Scientist: The target is a bacterial FlgD/Vpr Ig-like domain-containing protein.

Target sequence: MKNYPNPFNPSTTISYTLPEASTVRLTIYNILGQQVRTLINNRQAAGIHAVQWDGHDDAGRSVASGLYFYRLTAGEFTQTQKMLLLK

Starting nanobody, numbered sequentially along its chain: QVQLVESGGGSVQAGGSLRLSCAASGSISSLDVVGWFRQAPGKEREGVAALVVENGATYYADSVKGRFTVSLDNAKNTVYLQMNSLKPEDTALYYCAALIFGKPEPRGDDGGYYWGQGTQVTVSA

Here is the predicted structure of the unmutated complex.
């Protein structure tokens, strides 16, 4: 799982592969662990997936430049990665 | 696996200081972020400070900026939270937490962090 571009402004694409159909959650957090945005919260088929984050929180507000985390939870597994927003 | 043990909590009067410690069971250099969270009764757990292990960069919640300092001692395998100018609203259970990037982990209820058990800080008026 990774995002491109990185650093980004204000949009990046997060790509991941599901080996089997799963309930997927993909959530963005700031460096202090606060939830910023939920991008995915549904079932997805096996295969390659991509989703864009536009640098906005769940309320539709633009977020500040900085380090963010994105966490993918798929079935029984989770993975966390960092990304850098540079406006 | 990483185990984190907090210490240094206690009771103090407003205006006082405390230093919390977070000892890691494995090498702290294998962690990507170490942070401090707190939870007051009836409130959600909130992040108060974070340290990026690779470069030592630090980040703070607005409510604690200028009063709290997070630091790392690699030799002692320990992260500290120095809390100065304490206020009654700082009363909470304080947790140390760590992230490791890139590694798929079995799913838990922990929000992607490895957590300590917490240490209580009580600030009286």
């Amino acid at each position: 799982m990774k995002n491109y571009p990185n650093p980004f402004n204000p949009s990046t694409t997060i790509s991941y592969t599901l080996p089997e159909a799963s309930t997927v959650r993909l959530t963005i957090y700031n460096i202090l662990g606060q939830q910023v945005r939920t991008l995915i919260n549904n079932r997805q088929a096996a295969g390659i997936h991509a989703v864009q984050w536009d640098g906005h929180d769940d309320a539709g507000r633009s977020v500040a430049s900085g380090l963010y985390f994105y966490r993918l939870t798929a079935g029984e597994f989770t993975q966390t990665q960092k990304m850098l927003l540079l406006k | 696996q990483v185990q984190l043990v907090e210490s240094g909590g206690g009771s103090v009067q407003a205006g006082g200081s405390l230093r919390l410690s977070c000892a890691a069971s494995g090498s702290i250099s294998s962690l990507d972020v170490v942070g401090w969270f707190r939870q007051a009764p009836g409130k959600e757990r909130e992040g108060v400070a974070a340290l990026v292990v690779e470069n030592g960069a630090t980040y703070y919640a607005d409510s604690v900026k200028g009063r709290f300092t997070v630091s790392l001692d690699n030799a002692k395998n320990t992260v500290y939270l120095q809390m100065n100018s304490l206020k009654p609203e700082d009363t909470a259970l304080y947790y140390c937490a760590a992230l490791i990037f890139g590694k798929p982990e079995p799913r838990g209820d922990d929000g992607g962090y490895y957590w300590g058990q917490g240490t209580q800080v009580t600030v009286s008026a």

Colleague: Every structure and binding effect discussed here is a computational prediction, not a measurement.

Scientist: The first trial changes binder Lys103 to Arg and Arg107 to Gln, both in the CDR3 loop. Lys103 grazes target Thr78 and Gln79, while Arg107 engages target Gly75, Glu76 and Phe77. How does the variant fare against the start?

Colleague: It is predicted to fare worse. No reliable pose emerges to show which replacement is responsible.

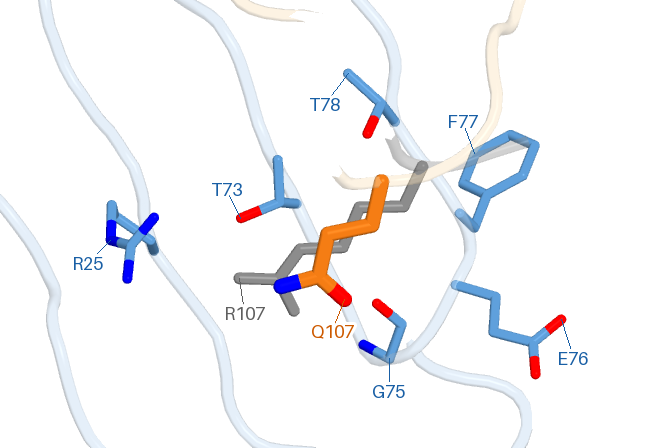
Binder Arg107 to Gln near target Gly75, Glu76 and Phe77, with the old side chain gray, the new one orange and target residues blue. Each close-up shows one of several predicted models, with close polar atoms joined by dashes; some don't hold up in repeat predictions, and the text doesn't count them.

Scientist: Binder Phe101, in CDR3, rests against target Phe69, Thr80, Gln81 and Lys82. Is predicted binding lower or higher after Phe101 to Met?

Colleague: Much lower, with no convincing placement. A flexible chain may substitute poorly for a broad ring lying across these strands.

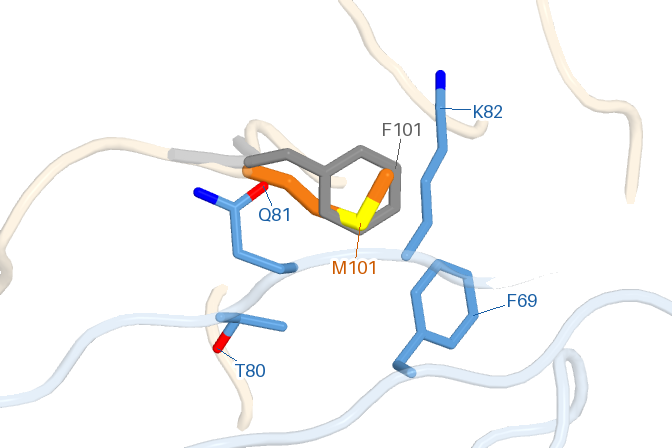
Binder Phe101 to Met beside target Phe69, Thr80, Gln81 and Lys82.

Scientist: Does binder Phe101 to His, at that same patch, favour binding when paired with Gly108 to Val? The glycine just brushes target Arg71.

Colleague: The pair strongly disfavours predicted binding, and the pose is uncertain. Histidine may be too small and polar, though the valine could also hurt.

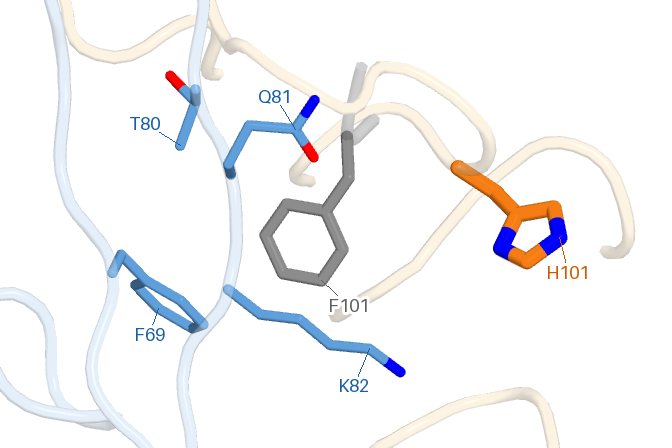
Binder Phe101 to His, overlaid on the earlier pose beside target Phe69, Thr80, Gln81 and Lys82.

Scientist: Take binder Val33 to Leu with Glu105 to Gln. Val33, in CDR1, touches target Ile31 and Phe69; Glu105 pairs backbones with target Thr78. Stronger binder, weaker binder or no change?

Colleague: A stronger binder, as predicted, so this becomes the running best. Leu33 retains only Ile31, Gln105 keeps the backbone hydrogen bond, and binder Phe37 loses target Leu32. These contacts don't explain the gain, and neither replacement can take sole credit.

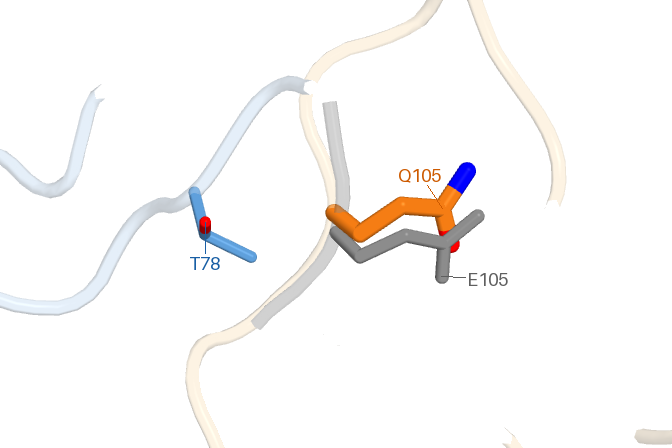
Binder Glu105 to Gln beside target Thr78.

Scientist: Binder Pro104 leans on target Gln79. How does Pro104 to His fare against the running best?

Colleague: Worse, in the prediction. Histidine keeps that contact and adds a hydrogen bond to Gln79, while binder Tyr113 reaches target Phe69. A polar ring may suit this spot poorly despite those additions.

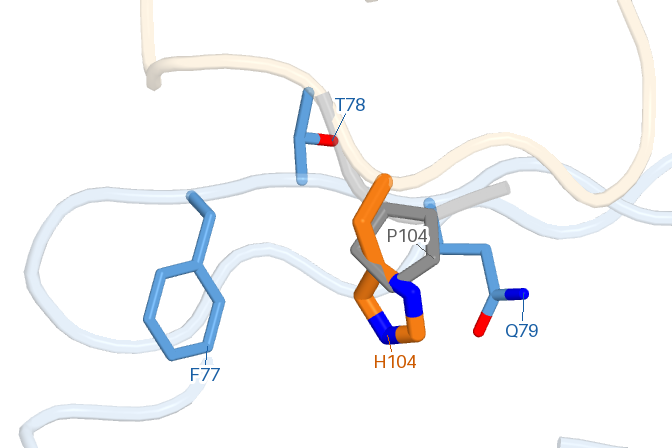
Binder Pro104 to His near target Phe77, Thr78 and Gln79.

Scientist: Is binding lower or higher after binder Phe101 to Ser and Gln105 to His? The old residues cover the target's Phe69 patch and bond to its Thr78 backbone, respectively.

Colleague: It is computed to be far lower, without a dependable pose. Losing the large aromatic surface is a likely cause, though His105 may contribute.

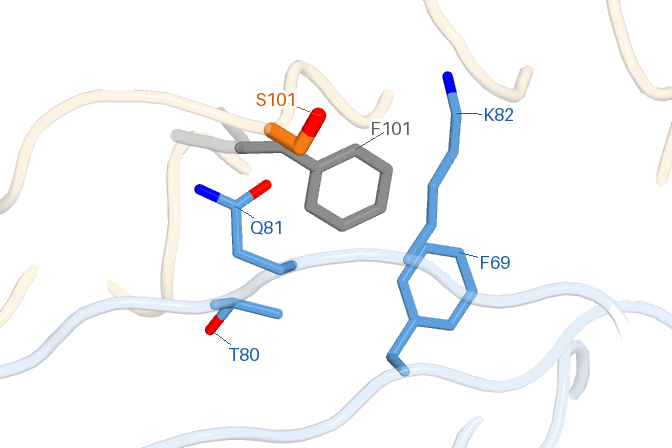
Binder Phe101 to Ser beside target Phe69, Thr80, Gln81 and Lys82.

Scientist: Binder Arg107 lies against target Thr73, Glu76 and Phe77 and hydrogen-bonds to the Gly75 and Glu76 backbones. Does Arg107 to Gln alone favour or disfavour binding?

Colleague: It disfavours modelled binding. Gln107 makes no lasting contact, although binder Tyr113 gains target Phe69. Letting go of the target's loop probably accounts for the loss.

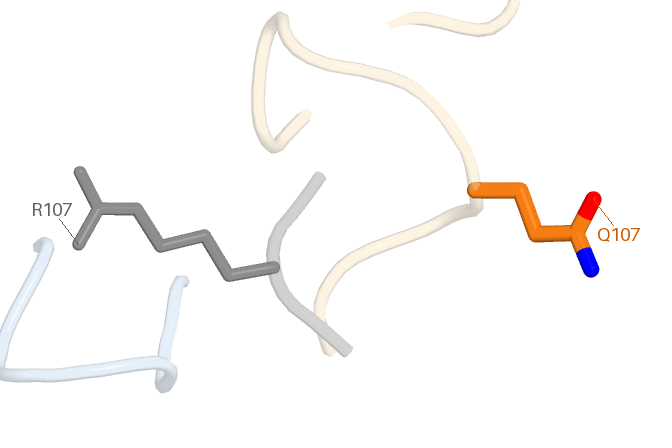
Binder Arg107 to Gln, with the old binder overlaid on the new pose and no target residue close enough to draw.

Scientist: How would you classify binder Pro104 to Leu, at the contact with target Gln79: stronger, weaker or unchanged?

Colleague: Predicted stronger, and it joins the running best. Leucine settles against target Phe77 instead, plausibly a good partner for a branched, nonpolar side chain.

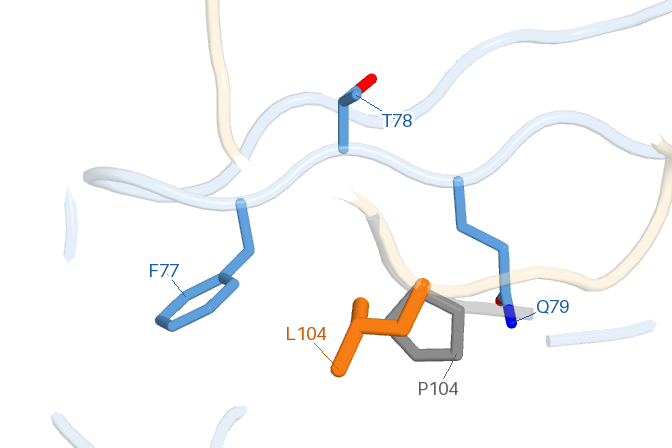
Binder Pro104 to Leu near target Phe77, Thr78 and Gln79.

Scientist: How does binder Gly102 to Gln with Gly112 to Tyr fare? Gly102's backbone hydrogen-bonds to target Gln79 and Thr80, and Gly112 skims target Arg71.

Colleague: It is expected to fare far worse. Gln102 keeps those bonds and touches target Gln81. Tyr112 bonds to the target's Ile31 backbone and meets its Gly33 and Phe69. However, binder Arg107 loses target Gly75 and Phe77, suggesting that the added bulk shifts CDR3.

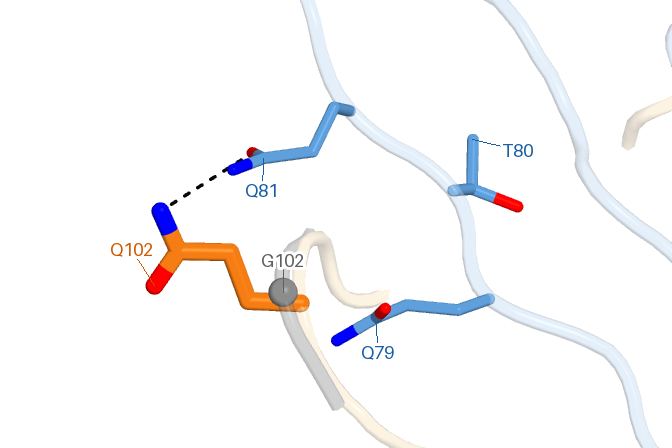
Binder Gly102 to Gln beside target Gln79, Thr80 and Gln81.

Scientist: With Leu104 in place, binder Arg107 still holds target Thr73, Gly75, Glu76 and Phe77. Is binding lower or higher after Arg107 to Gln now?

Colleague: Neither; the prediction is essentially the same, so arginine stays. This time glutamine preserves all those contacts. Perhaps Leu104 steadies the loop, making the same replacement tolerable in a new setting.

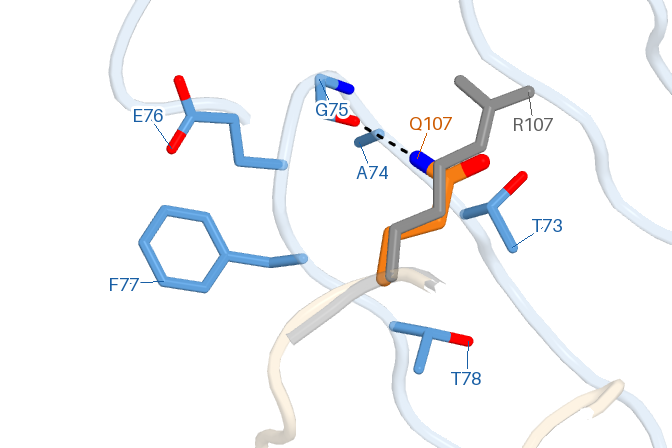
Binder Arg107 to Gln near target Thr73, Gly75, Glu76 and Phe77.

Scientist: Binder Leu104 sits against target Phe77. Does Leu104 to Phe favour or disfavour binding?

Colleague: It disfavours predicted binding. The ring contacts target Gln79 instead, while binder Phe37 and Tyr113 pick up target Gly33 and Phe69, respectively. These apparently cannot make up for leaving Phe77.

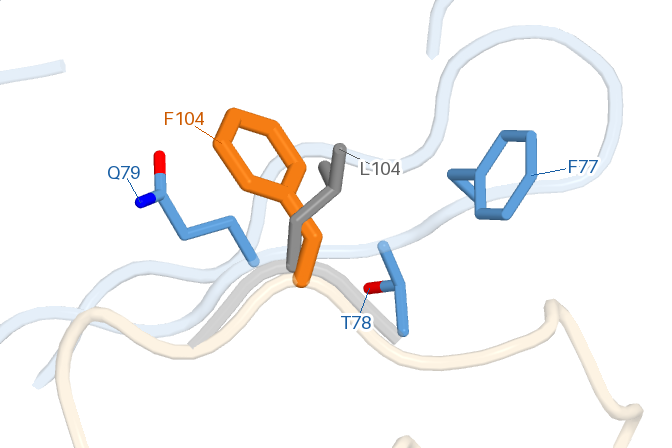
Binder Leu104 to Phe near target Phe77, Thr78 and Gln79.

Scientist: Consider binder Phe101 to Trp with Leu104 to Val, where the old residues meet the target's Phe69 patch and Phe77. Stronger, weaker or no change?

Colleague: Stronger by prediction, and both enter the running best. Trp101 keeps target Phe69, Thr80, Gln81 and Lys82, while Val104 touches both target Phe77 and Gln79. A broader ring and a compact branch may fit better, but their contributions cannot be separated.

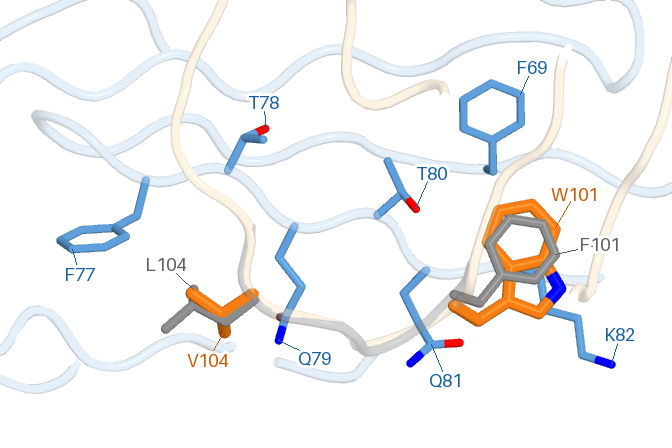
Binder Phe101 to Trp and Leu104 to Val against target Phe69 and Phe77 through Lys82.

Scientist: Binder Val52, in CDR2, hardly reaches target Leu67. How does Val52 to Tyr compare with the running best?

Colleague: It is modelled as worse. Tyrosine presses against target Leu67 and Lys82, but binder Glu54 loses its salt bridge to that lysine. The charge pair seems worth more than the added packing.

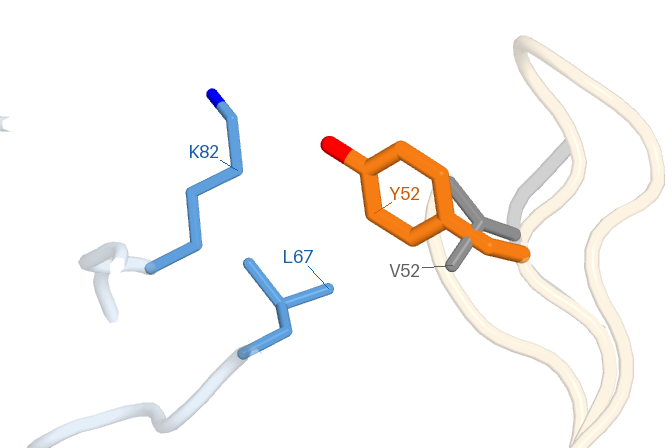
Binder Val52 to Tyr beside target Leu67 and Lys82.

Scientist: Binder Lys103 only grazes target Thr78 and Gln79. Does Lys103 to Ser lower or raise binding?

Colleague: It lowers computed binding. Serine brushes the same residues plus target Thr80, so the contacts offer no clear explanation.

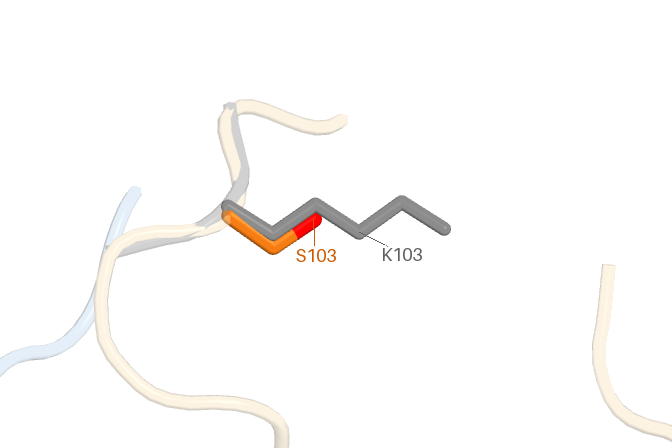
Binder Lys103 to Ser, with no target residue near enough to draw.

Scientist: Does binder Tyr59 to Trp with Gln105 to Val favour or disfavour binding? Tyr59, in CDR2, rests on target Ile31, and Gln105 pairs backbones with target Thr78.

Colleague: It greatly disfavours predicted binding. With no trustworthy pose, either replacement could be responsible.

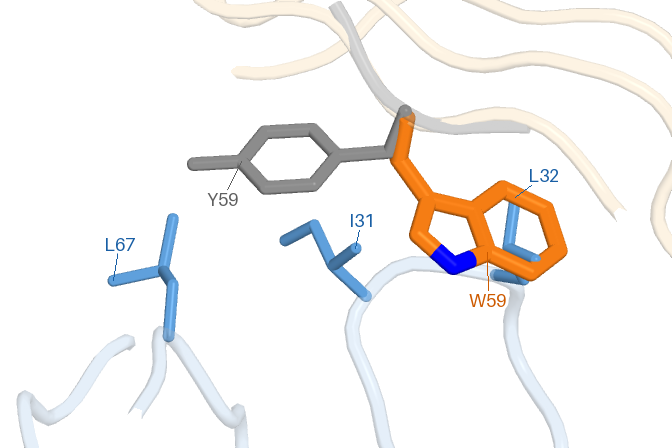
Binder Tyr59 to Trp, overlaid on the earlier pose near target Ile31, Leu32 and Leu67.

Scientist: Binder Arg107 holds the target loop around Glu76, while binder Tyr113 lightly touches target Gly33 and Phe69. Is Arg107 to Gly with Tyr113 to Leu stronger, weaker or unchanged?

Colleague: Predicted much weaker, with the placement unresolved. Glycine removes the side chain's packing and may loosen CDR3, though Leu113 could share the blame.

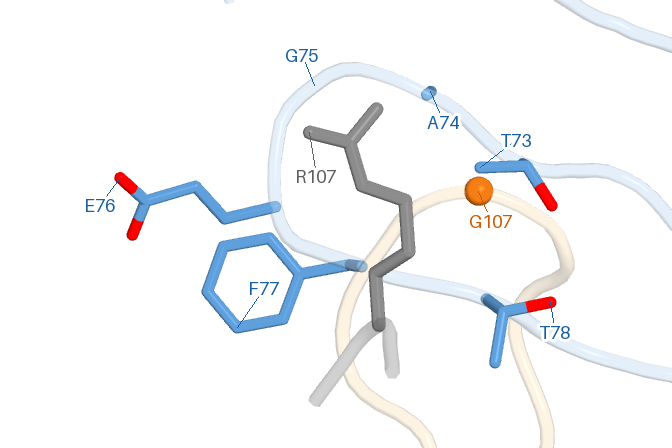
Binder Arg107 to Gly, overlaid on the earlier pose near target Thr73 through Thr78.

Scientist: How does binder Pro106 to Leu with Gly111 to Val fare? Pro106 skims target Glu76 and Thr78, and Gly111's backbone hydrogen-bonds to target Arg71.

Colleague: Far worse, by prediction. Leu106 meets target Phe77, and Val111 touches target Arg71 and Thr78, but the hydrogen bond is gone. The proline and glycine may support a loop shape that the replacements disturb.

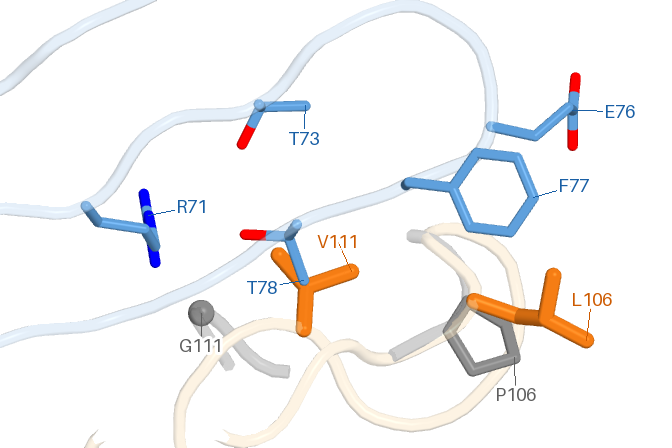
Binder Gly111 to Val and Pro106 to Leu near target Arg71, Glu76, Phe77 and Thr78.

Scientist: Which design is best overall?

Colleague: The one carrying Val33 to Leu, Phe101 to Trp, Pro104 to Val and Glu105 to Gln. It is predicted to bind far better than the start, with a confidently modelled interface.

Final sequence: QVQLVESGGGSVQAGGSLRLSCAASGSISSLDLVGWFRQAPGKEREGVAALVVENGATYYADSVKGRFTVSLDNAKNTVYLQMNSLKPEDTALYYCAALIWGKVQPRGDDGGYYWGQGTQVTVSA

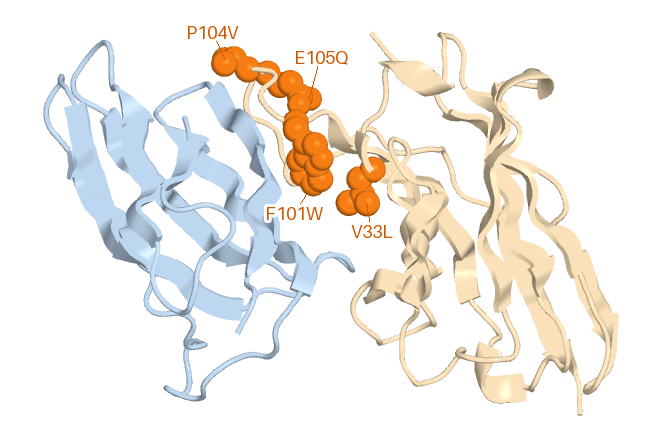
The final complex, with the target pale blue, the binder pale orange and side chains that differ from the start as orange spheres.

Scientist: What does this target want from a binder?

Colleague: The predictions favour a CDR3 running along the target's backbone, with binder positions 102, 105 and 107 hydrogen-bonded to target Thr80, Thr78 and Glu76. They favour a large aromatic at 101 over target Phe69 and a branched aliphatic at 104 reaching target Phe77. Arginine is the safer choice at 107, since glutamine matches it in only one setting.

Around that core, the best model has binder Leu33 and Tyr59 on target Ile31, binder Leu99 on target Phe69, and acidic binder Glu54 paired with target Lys82. It also keeps binder Lys103, despite its faint contacts.

The predictions argue against smaller or polar residues at 101, histidine or phenylalanine at 104, and bulk at 52 that costs the salt bridge. Paired replacements also caution against enlarging the CDR3 glycines, including Gly111, whose backbone bonds to target Arg71. Preserving the existing anchors appears to matter more than adding contacts.